Scientist: The target is a DUF83 domain-containing protein from Euryarchaeota: MTDYIPVSGVVACHICPRRYYFERSEEHPESPRYTVCKQVSTHLGELLEAEQIWQEILCVLPEAAEDVRELFDECVAACSETKWERPVQVDLAVESDTLGIRGRVDKIFEDGTFAVTRSSAAPKAGVYNTDRLRIACYVACLKETLGRPVAGGYVEYVASGVCRYVEPQPRDRREMIKAIRAAKRVVAGELPPRPLRAPCEGCPHLERCTAGPRRLSDLF

The starting design is a 90-residue minibinder: GLEEIFEDFLEEYEERREEAVEDWLEDLLSDFENGELSPINRELLEDVKTPEDMEEFMEDEREELREDLEKEKKVYYKRYRRLRRRLAAA

The two are predicted to dock like this:
């Protein structure tokens, strides 16, 4: 296994390179929310048998299941109102030697498109910018892993019951390359400057990130 | 004074950012013209086929930098005003 950066790491670095720096060597287990959404997602394209799926969730999340029952019910209700395509392959490991990234694609469809499962609620329209970044990364990985053209993919917002297509544009590829290069510098041990725009509210590293200035920019 | 230090910092910050992007674009343009693009840069420039496409790409990057710098300067001014208020209260 090479030291390729996971797509999740590229996205994490894009959101806040300082947080990614602090967390770059840590394993990050999937959240209960994602686990619920992923489990519902595996049944999309079939009649959703709510109690069957719930029993599967109890097996996977025995300690946290009561905390996510309401979320589960919401996902099933929302997803029952949409027609979903059945995948021909699931959980495909992919990588790009060119970019030095790796990931796992949730669904591959017969026409060669793909989907990624997200646990966040859908935006009013379109997809979040971070999801555009994810799709761009997966397109690049799939082109190399499968050796065929891939134009785009779907973002599944399971909690909202919607699936939205993204075809990466030249700007998305530029943002992807920039995000990957930044992530590689962080993984190599470079302390990035504090970002001007980052979700610092609730960051577990806020104290050590802001403990005294290390450079003039940290003073301001 | 603090204001002069801040304004000098901001000017240097802008200049450094602009220089880094121009140096990068000059290197990229040279590799494009000479057929020496690395595999990652071929991916970056997948839709860039002609010299006119390359000029458009470079101008798009410069415009993106200008937009980013405007947003970043607003953040720095807010932080500077906050620092000045804290020091005045001491």
């Amino acid at each position: 296994m090479t030291d390729y950066i996971p797509v999740s790491g590229v996205v994490a670095c894009h959101i806040c390179p300082r947080r990614y720096y602090f967390e770059r060597s840590e394993e990050h287990p999937e959240s209960p929310r994602y686990t619920v959404c992923k489990q519902v997602s595996t049944h999309l394209g079939e009649l959703l048998e709510a109690e069957q799926i719930w029993q599967e969730i109890l097996c996977v999340l025995p300690e946290a299941a009561e905390d996510v029952r309401e979320l589960f019910d919401e996902c099933v209700a929302a997803c029952s109102e949409t027609k979903w395509e059945r995948p021909v392959q699931v959980d495909l490991a992919v990588e790009s030697d060119t970019l030095g990234i790796r990931g796992r694609v949730d669904k591959i469809f017969e026409d060669g498109t793909f989907a990624v499962t997200r646990s966040s609620a859908a935006p009013k329209a379109g997809v979040y910018n971070t999801d555009r970044l994810r799709i761009a990364c997966y397109v690049a990985c799939l082109k190399e892993t499968l050796g065929r053209p891939v134009a785009g993919g779907y973002v599944e917002y399971v909690a909202s019951g919607v699936c939205r297509y993204v075809e990466p544009q030249p700007r998305d590829r530029r943002e992807m390359i920039k995000a990957i290069r930044a992530a590689k510098r962080v993984v190599a041990g470079e302390l990035p400057p504090r970002p001007l725009r980052a979700p610092c509210e609730g960051c577990p590293h806020l104290e050590r990130c802001t403990a005294g200035p290390r450079r003039l920019s940290d003073l301001f | 004074g603090l204001e002069e230090i801040f304004e000098d910092f901001l000017e240097e910050y802008e200049e450094r950012r602009e220089e880094a992007v121009e140096d990068w674009l000059e290197d990229l343009l040279s590799d494009f013209e000479n057929g020496e693009l690395s595999p990652i840069n071929r991916e970056l420039l997948e839709d860039v086929k002609t010299p006119e496409d390359m000029e458009e790409f470079m101008e798009d990057e410069r415009e993106e930098l200008r937009e980013d710098l405007e947003k970043e300067k607003k953040v720095y001014y807010k932080r500077y005003r906050r620092l000045r208020r804290r020091l005045a209260a001491a």

Where do they meet?

Colleague: Binder helices 1 and 3 cover the target's hydrophobic L196, L216 and F220, while helix 2 rests on its L99 and I177. Acidic binder residues pair with target K143, R171, R173 and R174. Every structure and effect here is computed by a prediction model, rather than measured.

Scientist: With binder mutation I40S, is predicted binding tightened or loosened?

Colleague: Loosened, by the look of it. I40, in helix 2, sits against target L99 and I177, a patch that small, polar serine probably suits poorly. The mutant cannot be placed reliably, so its contacts are unknown.

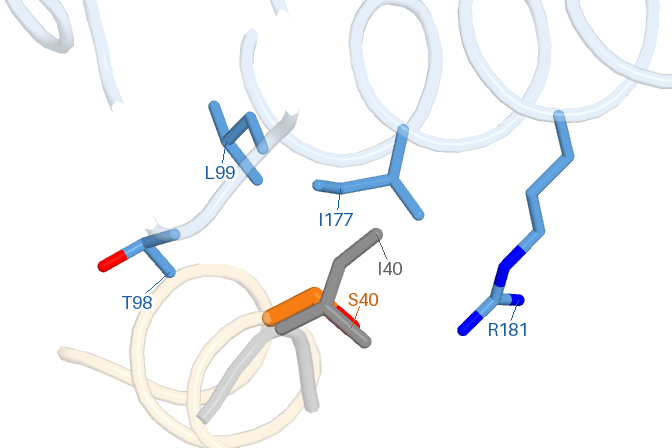
I40S near target L99 and I177, with the old side chain gray, the new one orange and target residues blue. Only one of the repeated predictions is pictured each time, with dashes for its possible hydrogen bonds; only those that persist from model to model count as bonds in the text.

Scientist: Does the E61D+R79Q mutant enhance modelled binding?

Colleague: No, it is about the same. In helix 3, D61 keeps the salt bridge to target R174 but loses that to K178. Q79 removes a positive charge near target R194 and trades contact with F220 for a hydrogen bond to the L216 backbone. Gains and losses may cancel.

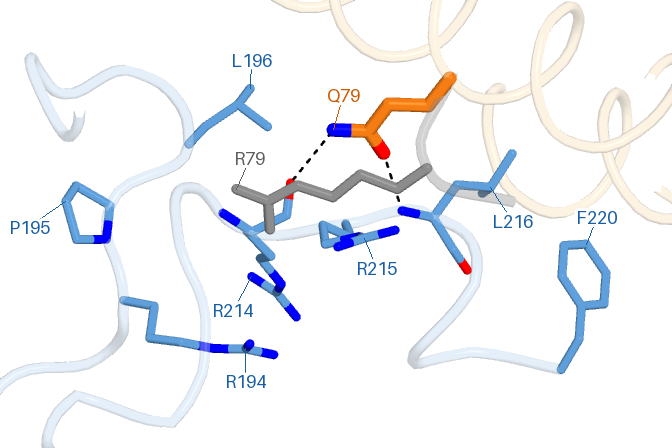
R79Q with target R194, L216 and F220.

Scientist: True or false: L44I+L83P strengthens predicted binding.

Colleague: False; it gets weaker. L44 in helix 2 contacts target R174 and I177, and L83 in helix 3 contacts F220. No dependable arrangement emerges for the mutant. Proline may disrupt its helix, though neither mutation is tested alone.

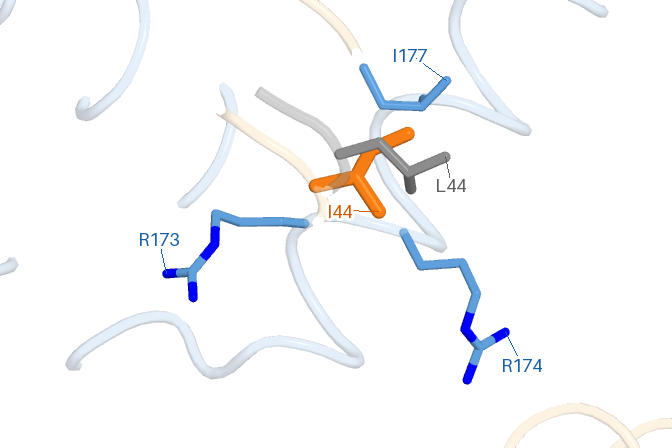
L44I beside target R173, R174 and I177.

Scientist: With E46Q+E72D, does binding look tighter or looser?

Colleague: Far tighter in the prediction, and this becomes the baseline. Loop residue 46 exchanges salt bridges with target K143 and R173 for a hydrogen bond to the first and packing against the second. In helix 3, D72 still touches target L196 and gains a salt bridge to R197, as does binder D68. The shorter acid may meet that arginine better, but either mutation could drive the gain.

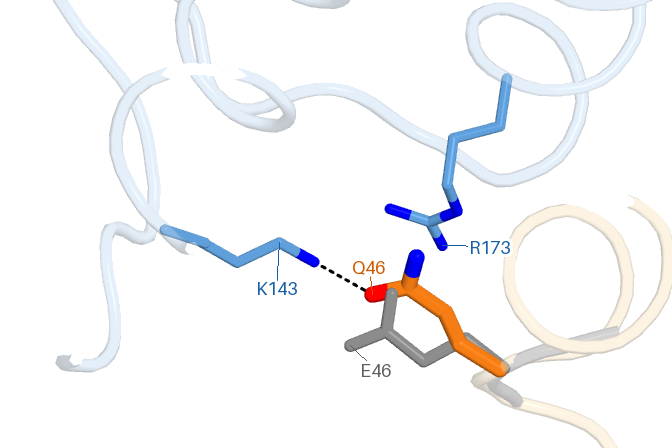
E46Q with target K143 and R173.

Scientist: Is P39H expected to enhance binding?

Colleague: No, it reduces predicted binding. At this helix 2 position, both proline and histidine only graze target T98, and binder L2 gains contact with target F220. The contacts don't explain the decline.

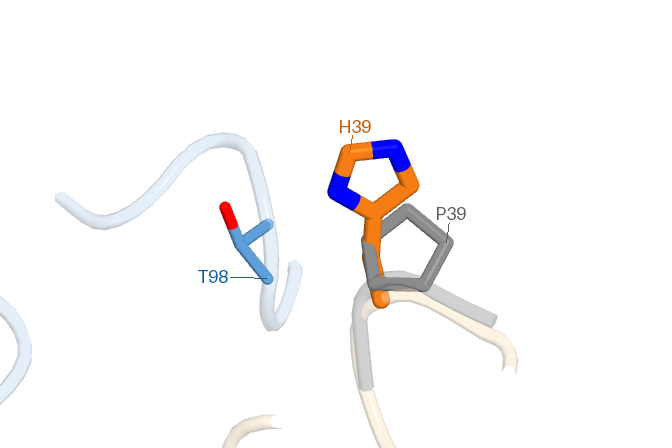
P39H next to target T98.

Scientist: True or false: D72V+L83F strengthens modelled binding.

Colleague: False; it gets much weaker. V72 keeps contact with target L196 but cannot form the salt bridge to R197, while F83 meets target F220 as leucine does. The lost charge pair is a plausible cause, though the bulkier phenylalanine may contribute.

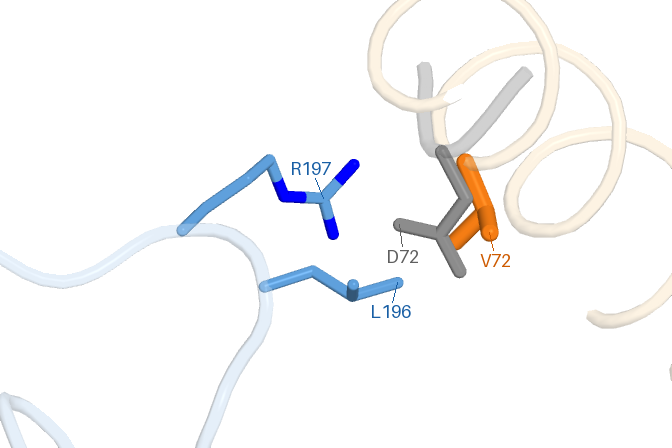
D72V beside target L196 and R197.

Scientist: Does E61A tighten or loosen predicted binding?

Colleague: It tightens it, so A61 joins the baseline. Glutamate lies against target R174 and forms a salt bridge, whereas alanine hardly reaches it. Those contacts don't account for the gain; perhaps alanine's preference for helices helps.

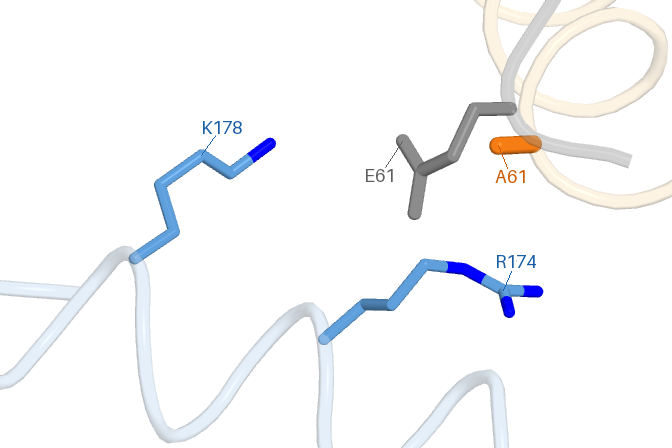
E61A with target R174 and K178.

Scientist: Does A61V+K71E enhance computed binding?

Colleague: No, it is essentially unaltered. V61 makes fuller contact with target R174. E71, in helix 3, stays against target R197 without lysine's like charge. Both look helpful chemically, yet the pair brings no clear benefit and is dropped.

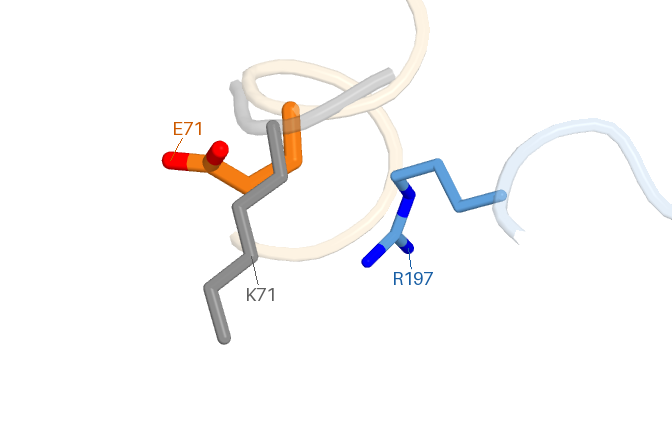
K71E beside target R197.

Scientist: True or false: Y13V is predicted to strengthen binding.

Colleague: False; it changes little. Y13 in helix 1 only brushes target L196, and valine makes no lasting contact, so there is probably little to lose. The baseline stays.

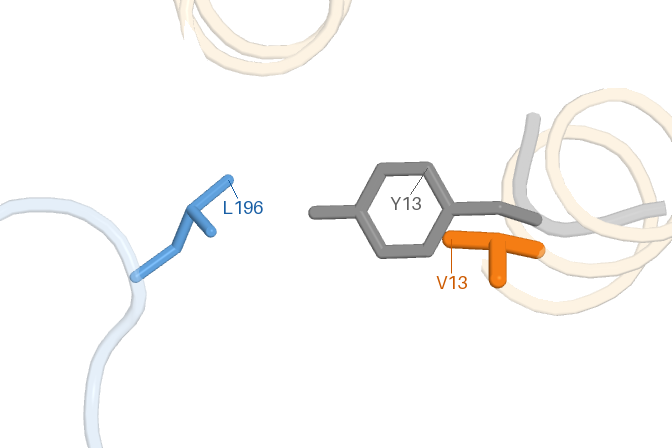
Y13V near target L196.

Scientist: With F6A+L44A, is modelled binding tightened or loosened?

Colleague: Seemingly neither, so the baseline stands. A6 in helix 1 lets go of target F220, and A44 retains only a glancing contact with target I177. Binder F9 and Y13 now settle against target L196, and binder W24 against target R174, which may compensate.

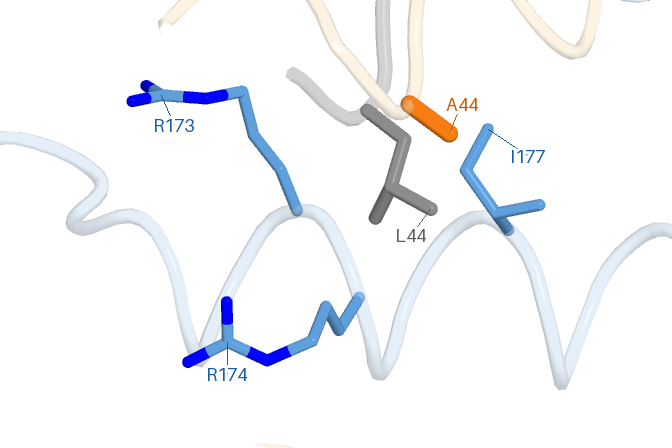
L44A with target R173, R174 and I177.

Scientist: Does the E64L+R79L mutant enhance predicted binding?

Colleague: No, it reduces it. In helix 3, L64 still touches target R171 but loses the salt bridges to R171 and R174. L79 stays on target F220 without arginine's hydrogen bond to its backbone, and binder Y80 loses F220. Losing these polar links probably hurts, though the two mutations' shares are unresolved.

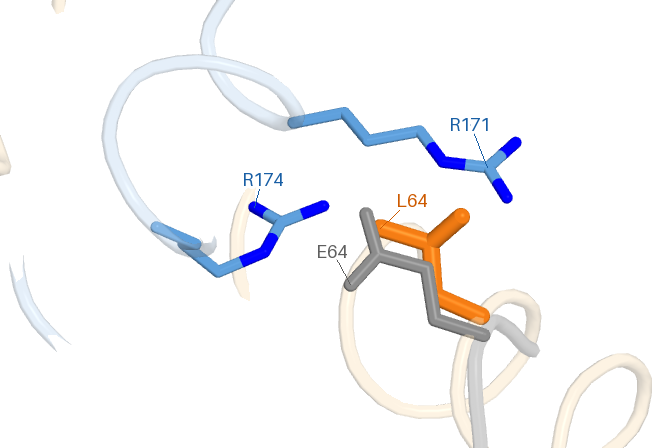
E64L beside target R171 and R174.

Scientist: True or false: I40V+F57Y strengthens computed binding.

Colleague: True, it improves, and both enter the baseline. The smaller V40 keeps target I177 but gives up L99. Y57, in helix 3, keeps target R174 and adds P170. Binder W24, L44 and D60 gain packing against target R174, R173 and R171 respectively, while a hydrogen bond to target R181 and binder E64's bridge to R171 disappear. Broader coverage of this target helix may explain the pair's advantage.

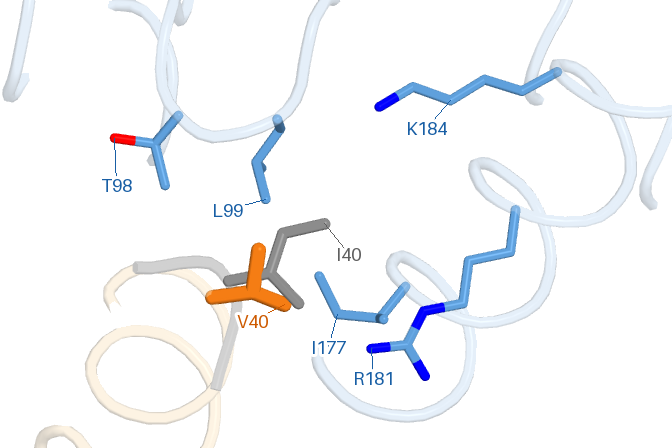
I40V with target L99, I177 and R181.

Scientist: With D68L+R79M, is predicted binding tighter or looser?

Colleague: Apparently neither, and the pair is left out. Position 68 in helix 3 now only skims target R197, as aspartate or leucine. M79 trades the hydrogen bond and packing at target F220 for light touches on L196, D218, L219 and F220, suggesting that bond is dispensable.

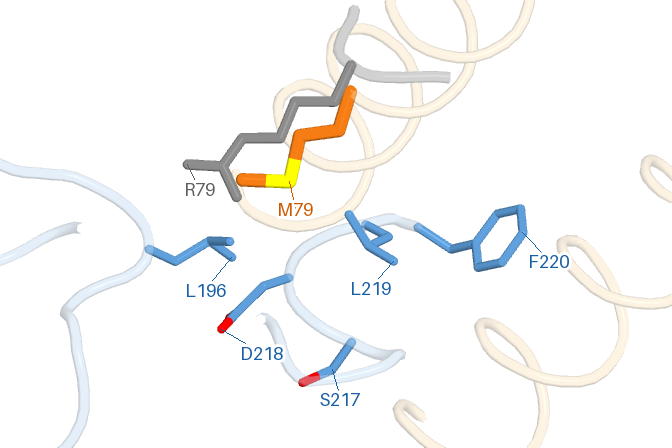
R79M among target L196, D218, L219 and F220.

Scientist: Does E63D enhance modelled binding?

Colleague: No, it stays about level, and E63 remains. Either acid at this helix 3 position scarcely reaches target R171, so shortening it probably matters little.

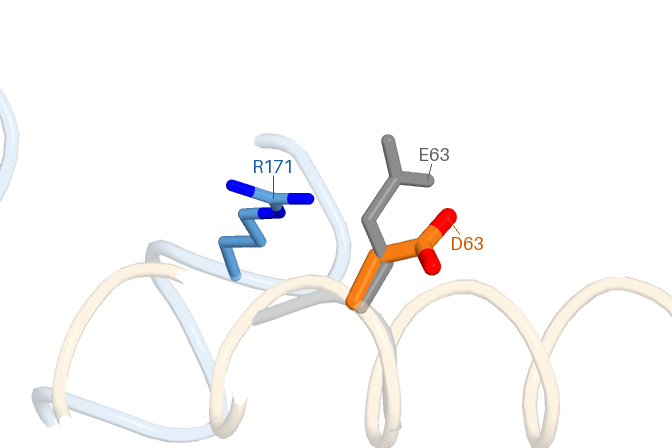
E63D near target R171.

Scientist: True or false: E64P+Y76F strengthens predicted binding.

Colleague: False; it weakens. P64 keeps contact with target R171 but loses the bridge to R174, and binder D60 loses its bridge to R171. F76, also in helix 3, holds target L196 but loses F220. Proline may distort the helix, although the missing tyrosine hydroxyl could matter too.

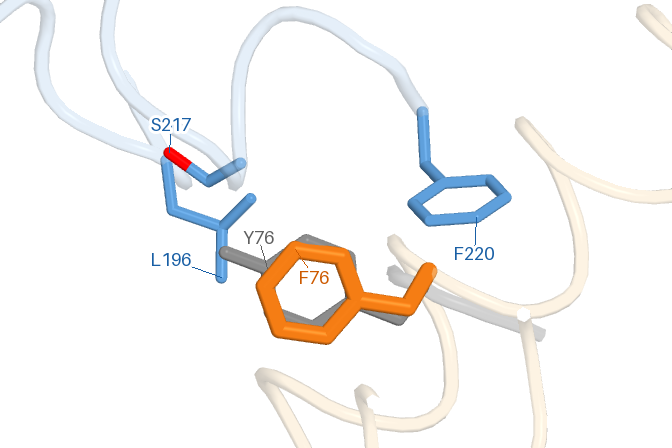
Y76F with target L196, S217 and F220.

Scientist: Which design comes out best overall?

Colleague: The one carrying I40V+E46Q+F57Y+E61A+E72D, with a confidently modelled interface and far better predicted binding than the start: GLEEIFEDFLEEYEERREEAVEDWLEDLLSDFENGELSPVNRELLQDVKTPEDMEEYMEDAREELREDLEKDKKVYYKRYRRLRRRLAAA

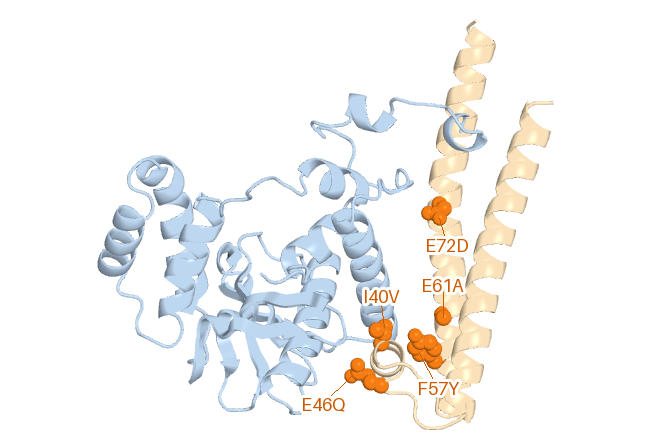
The final complex, with the target pale blue, the binder pale orange and side chains that differ from the start as orange spheres.

Scientist: So what does this target want from a binder?

Colleague: The predictions favor hydrophobic and aromatic cover over target L196, L216 and F220, supplied by binder F6, F9, V75, Y76, Y80 and L83, alongside a short acid at binder 72 to pair with target R197. Along the target helix from P170 to I177, they favor nonpolar binder residues at 40 and 44, tyrosine at 57, and acids at 60 and 64 facing the arginines. Acid isn't needed everywhere: alanine beats glutamate at binder 61, and neutral Q46 fits beside target K143. The preferences at 46, 57, 64 and 72 rest on paired mutations, and trimming 6 and 44 together is tolerated.

They disfavor serine at binder 40 and histidine at 39, along with mutants that put proline into helix 3 or remove the acid at 64 or 72.